Engineer: The target is a C-type lectin from Anolis, possibly a single domain of it: MARKRVFHLSLCTFLITSLFFRGFEAGVCPENWIQNQNSCFGVILQKLSWPEAEIDCQTYGKHGHLASFQTKSEWDLVAKYVVANFKDVEDIWVGLEDSRRTRQWTWVDRTPLTFFPWNIGEPNNKGGKEYCAHTTIGEGYKKLNDANCEIFKSYLCKSRLL

The starting minibinder is: MTEEEYKKGVEEFKKGKMDPEFKKELLKLSPEEFKEERLELAKLNPKATKKLTKEFLEEVRKRQ

Folding the sequences together gives this model.
Amino acid sequence: MARKRVFHLSLCTFLITSLFFRGFEAGVCPENWIQNQNSCFGVILQKLSWPEAEIDCQTYGKHGHLASFQTKSEWDLVAKYVVANFKDVEDIWVGLEDSRRTRQWTWVDRTPLTFFPWNIGEPNNKGGKEYCAHTTIGEGYKKLNDANCEIFKSYLCKSRLL
Amino acid sequence: MTEEEYKKGVEEFKKGKMDPEFKKELLKLSPEEFKEERLELAKLNPKATKKLTKEFLEEVRKRQ
């Protein structure tokens, strides 16, 4: 009886402490953002250049950046979120850039480049100065295009849970 | 940076000139501080502010 009671109490104590600790430290996503695992994603309707958008994203939550994507599942979830909630949005900046102008695209948050669904014929570097990536309404927000980083677009931020 | 030095930097920035010490101080700001400062600088010289914003982003990347 005593050994069994002590074992169950210790297990419950660990579980309660873990949940309590996570509950106080676990954040929530900002209002009107969605969660995927430990990440939050949100559309910012204000139109900014790509560098300005990245700076603004860095002010949201913990480790805020223009959004990166690691899987098709994550990408599709976010595309659905945009379609469902932002009917007047056209192009949306994401965190993919060719910052060194070498056609070596990278996520600005330095996560691995394992998923990057370019639209057919993209990146095309149209005009010779297209070093930033966006998604667009025409493909249901499921494909990437490159564009001039100075163009003003709405943007997608990604942060960790607070 | 003294208030006098800041005002001088702002006047030069308005004219499209970037005082090196003024820029150095701006590049030390946190992203939140820079966002606020950028709003004011953009009113004075939008083109120079776009250039500064790119430089600030590069500086932030170096800190990571």

Analyst: All structures and effects here come from computational prediction, and none is confirmed by experiment.

Engineer: The first step makes P31L, E32Y and F34Y in the binder's third helix. What happens?

Analyst: The modelled interface deteriorates. Binder Pro31 originally rests on target Gln58, while Glu32 and Phe34 graze target Thr59 and Ile55. The bulkier variant cannot be placed reliably, so no single edit can be blamed.

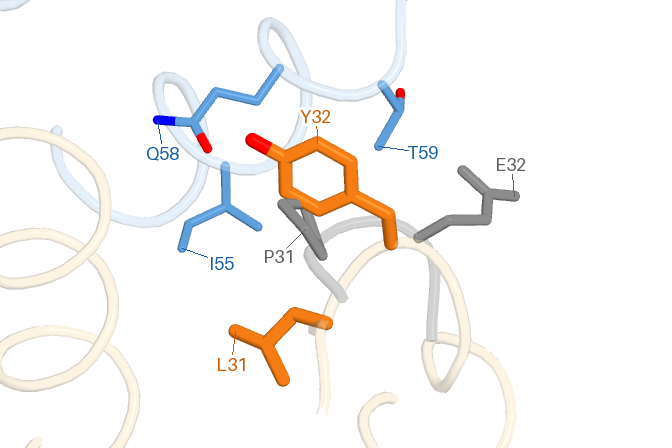
E32Y and P31L overlaid on the parent's pose near target Ile55, Gln58 and Thr59, with old side chains gray, new ones orange and target residues blue. Each close-up shows one of several predicted models, with close polar atoms joined by dashes; the text follows the consensus of the predictions, so the two can differ.

Engineer: What about L57F, in the fourth helix?

Analyst: It scores below the parent sequence. Binder Leu57 nestles among target Trp50, Pro51, Glu54 and Ile55. With phenylalanine the docking becomes uncertain, perhaps because a rigid ring fits poorly there.

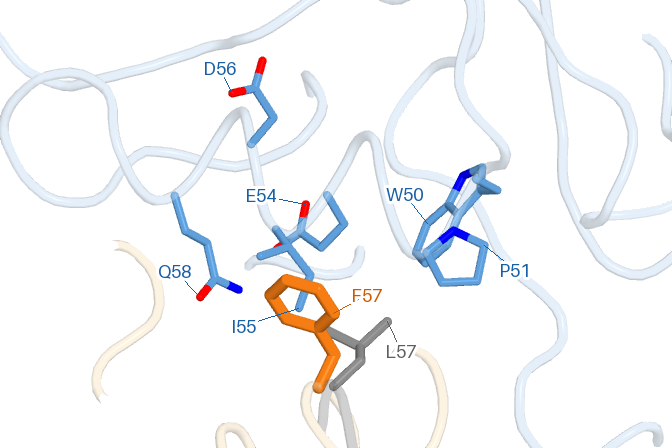
L57F overlaid on the parent's pose near target Trp50, Pro51, Glu54 and Ile55.

Engineer: And T2S near the N-terminus, with K50F and V60I in the fourth helix?

Analyst: The modelled interface improves, and all three enter the parent sequence. Binder Lys50 leans on target Phe152, whereas Phe50 covers target Ser49, Pro51, Cys149 and Glu150. The binder shifts, and its Lys54 gives up a salt bridge to target Glu150. Binder position 2 stays unengaged and position 60 still skims target Gln58, so the ring's broad contact is the likeliest cause, though it isn't isolated.

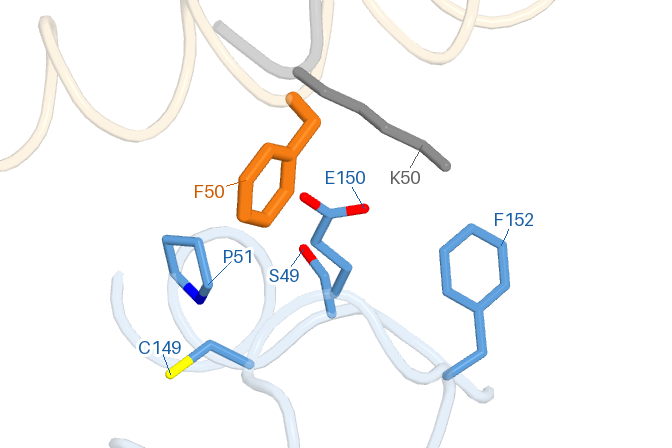
K50F with target Ser49, Pro51, Cys149, Glu150 and Phe152.

Engineer: How does T53A fare, on the same helix?

Analyst: It is strongly favored by the calculation and is carried forward. Binder Thr53 touches target Pro51 and Glu52; alanine keeps only Pro51, and the binder repositions. Removing a branched, polar side chain may let the helix seat more comfortably.

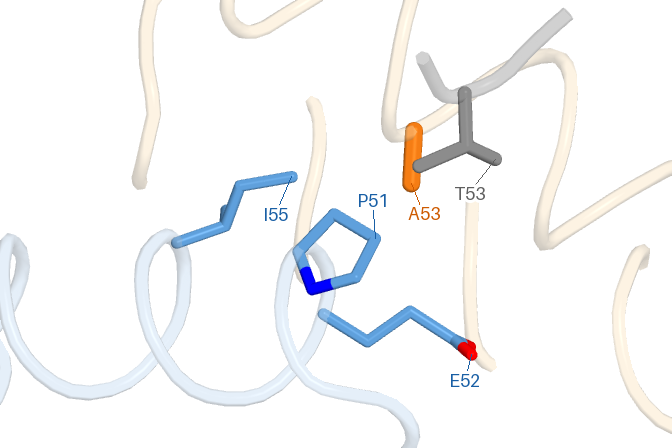
T53A with target Pro51, Glu52 and Ile55.

Engineer: What do E25R, E36R and L57I do?

Analyst: They score about level with the parent sequence, which stays. Binder positions 25 and 36, in the second and third helices, make no lasting target contact with either charge. Despite a shift in pose, binder Ile57 meets target Pro51, Glu54 and Ile55 as leucine does, suggesting that a similar aliphatic side chain is tolerated.

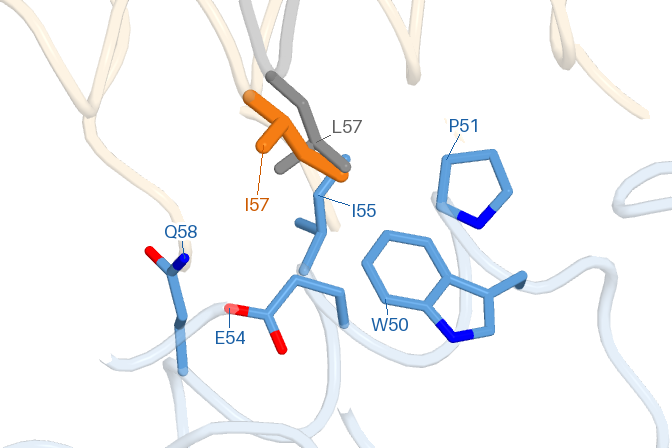
L57I with target Pro51, Glu54 and Ile55.

Engineer: Next is R38M, in the third helix.

Analyst: That is expected to reduce affinity sharply. Binder Arg38 lies against target Glu52 and forms a salt bridge with it. Neutral methionine cannot pair that way, and no dependable binding arrangement emerges. Glu52 seems to need a partner.

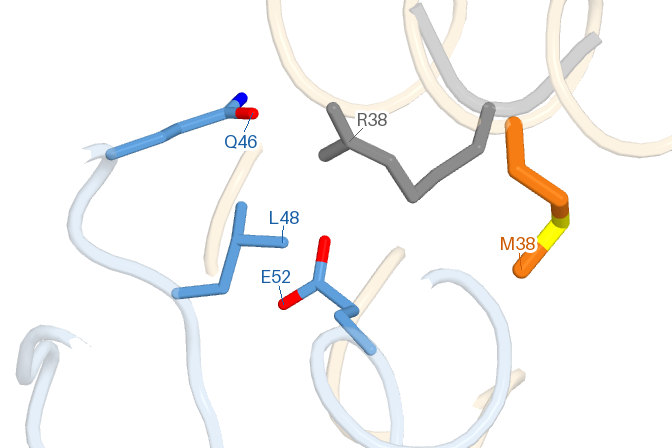
R38M overlaid on the parent's pose near target Gln46, Leu48 and Glu52.

Engineer: What of Y6H, F50M and Q64K?

Analyst: The combination is inferior by the score. In the first helix, binder Tyr6 touches target Arg3, which histidine fails to hold. Binder Met50 keeps target Ser49 and Glu150 but loses Pro51 and Cys149, and terminal Lys64 drops a faint contact with target Gln58. Any of these losses could contribute.

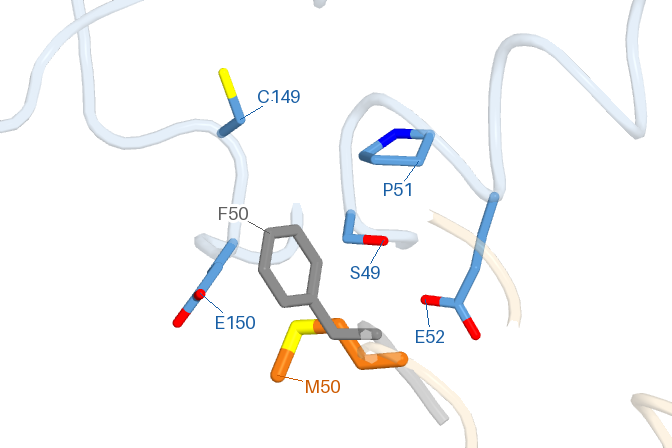
F50M with target Ser49, Pro51, Cys149 and Glu150.

Engineer: And E3D, in the first helix?

Analyst: The score is essentially unchanged, and the edit isn't kept. Binder Glu3 has no stable partner, and the shorter aspartate only brushes target Arg3.

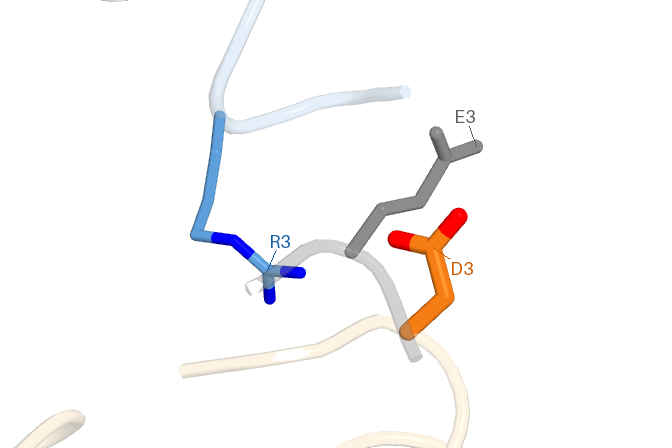
E3D with target Arg3.

Engineer: What does K35P do in the third helix?

Analyst: The modelled interface deteriorates badly. Binder Lys35 forms a salt bridge with target Asp56, while proline engages nothing. The binder moves, and its Phe34 leaves target Ile55. Proline both removes the charge and tends to disrupt helices, and either could matter.

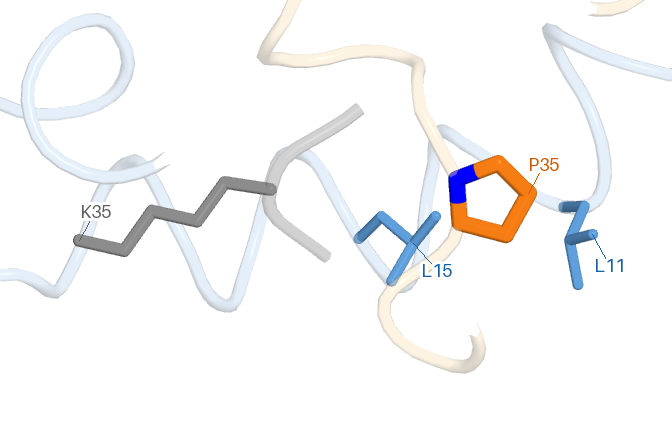
K35P with target Leu11 and Leu15, the old binder overlaid on the new pose.

Engineer: How about E25H, L29F and F50L?

Analyst: They are disfavored by the calculation. Binder position 25 and loop position 29 remain unengaged. Leu50 retains only target Glu150 of the ring's four partners, and binder Ala53 loses target Pro51. Binder Lys54 regains its bridge to Glu150, apparently too little to offset the lost packing.

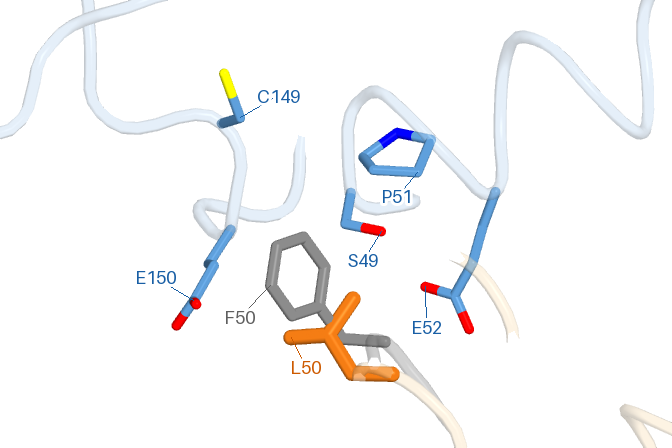
F50L with target Ser49, Pro51, Cys149 and Glu150.

Engineer: And E32P with R38Y, both in the third helix?

Analyst: The pair scores below the parent sequence. Binder Pro32 keeps glutamate's contact with target Thr59. Tyr38 lies against target Glu52 and Ile55 and hydrogen-bonds to the Glu52 backbone, but the salt bridge is gone. That loss is a plausible cause, though the proline may contribute.

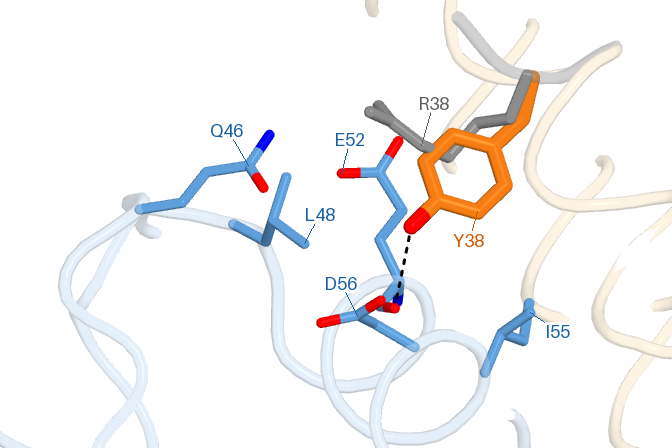
R38Y with target Glu52 and Ile55.

Engineer: What comes of E36K, F50R and Q64K?

Analyst: The variant is far inferior by the score. Binder Lys36 finds no partner, and Lys64 merely skims target His65. Arg50 abandons the ring's patch for target Phe152, and binder Ala53 slips off target Pro51. Losing aromatic coverage probably matters most.

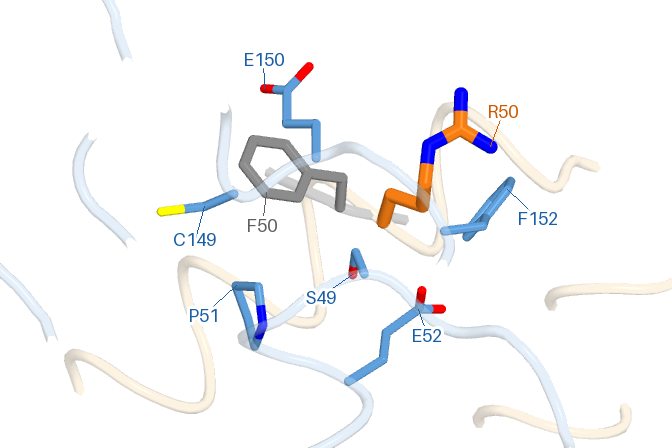
F50R with target Ser49, Pro51, Cys149, Glu150 and Phe152.

Engineer: What about R38M together with A42R, one helical turn along?

Analyst: Together they are expected to enhance affinity, and both join the parent sequence. Binder Ala42 hardly reaches target Glu52, but Arg42 takes over the salt bridge and also contacts target Leu48. Binder Met38 lies across target Glu52 and Ile55. Since R38M alone fares so poorly on the same parent, A42R makes the difference, presumably by supplying the charge while methionine adds nonpolar contact.

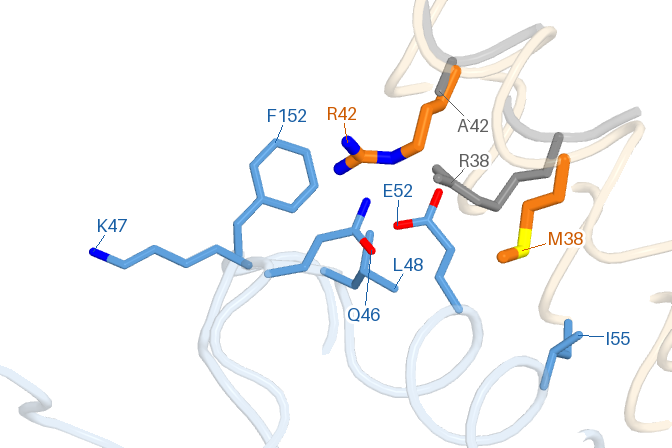
R38M and A42R with target Leu48, Glu52 and Ile55.

Engineer: And M38F, F50R and K54R?

Analyst: The modelled interface deteriorates. Binder Phe38 adds contact with target Leu48, and Arg50 and Arg54 both form salt bridges with target Glu150. However, binder Arg42 loses its bridge to target Glu52, positions 50 and 53 leave target Pro51, and Leu57 trades target Ile55 for Trp50. The new charge pairs seem not to repay those losses.

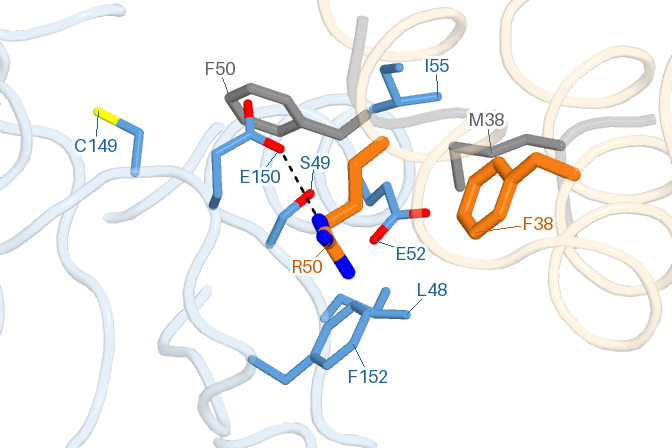
F50R and M38F with target Leu48, Glu52, Ile55 and Glu150.

Engineer: What does E3R do?

Analyst: It makes no appreciable difference, so the parent sequence stands. Neither glutamate nor arginine at binder position 3 holds on to the target.

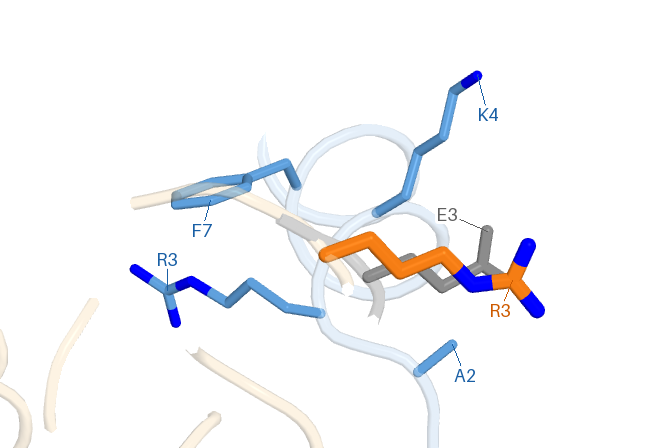
E3R with target Ala2, Arg3, Lys4 and Phe7.

Engineer: And F50T, A53L and L57M, along the fourth helix?

Analyst: They are heavily disfavored by the calculation, and the binder has no trustworthy placement. All three original side chains touch target Pro51. Threonine removes the ring, leucine may crowd the alanine's space, and methionine is more flexible than the leucine it replaces, but their effects can't be separated.

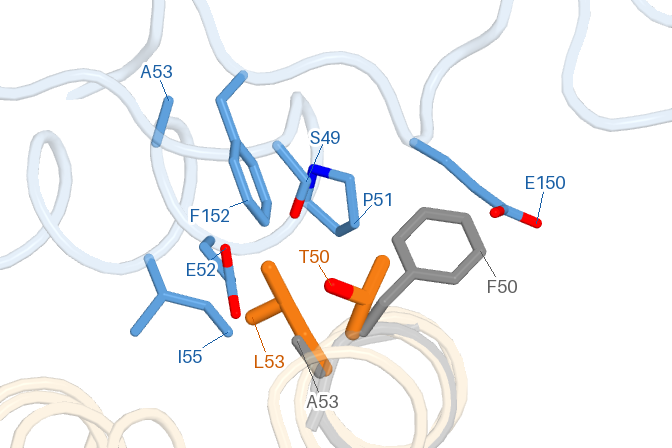
F50T and A53L overlaid on the parent's pose near target Ser49, Pro51, Glu52 and Glu150.

Engineer: Which design comes out best overall?

Analyst: The one carrying T2S, R38M, A42R, K50F, T53A and V60I. It scores far above the start, with a confidently predicted interface: MSEEEYKKGVEEFKKGKMDPEFKKELLKLSPEEFKEEMLELRKLNPKATFKLAKEFLEEIRKRQ

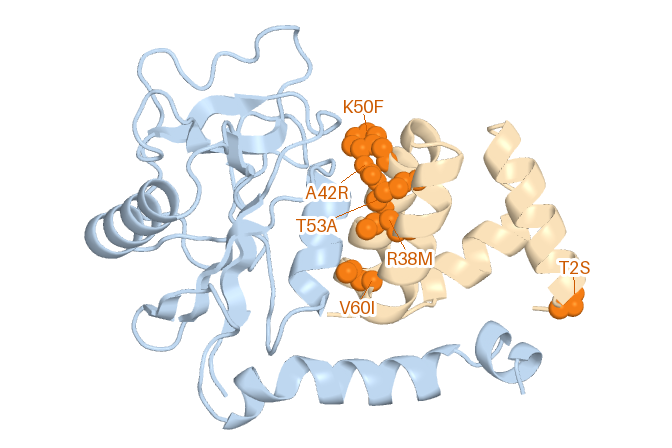
The final complex, with the target pale blue, the binder pale orange and side chains that differ from the start as orange spheres.

Engineer: So what does this target want from a binder?

Analyst: The predictions favor two binder helices covering the target helix around Pro51, Glu52 and Ile55. On the fourth helix, they favor phenylalanine at 50, small alanine at 53, and leucine or isoleucine at 57. On the third, they favor Lys35 opposite target Asp56 and an arginine paired with target Glu52, best placed at 42 with methionine at 38. Binder Phe34 and Phe56 also contact target Ile55, and Arg61 pairs with target Glu97, though their individual worth is untested.

The predictions argue against proline at binder position 35, phenylalanine at 57, and leaving target Glu52 without a positive partner. Every variant that replaces binder Phe50 scores lower, although each carries other edits. Charge changes at unengaged binder positions such as 3, 25 and 36 show no predicted benefit.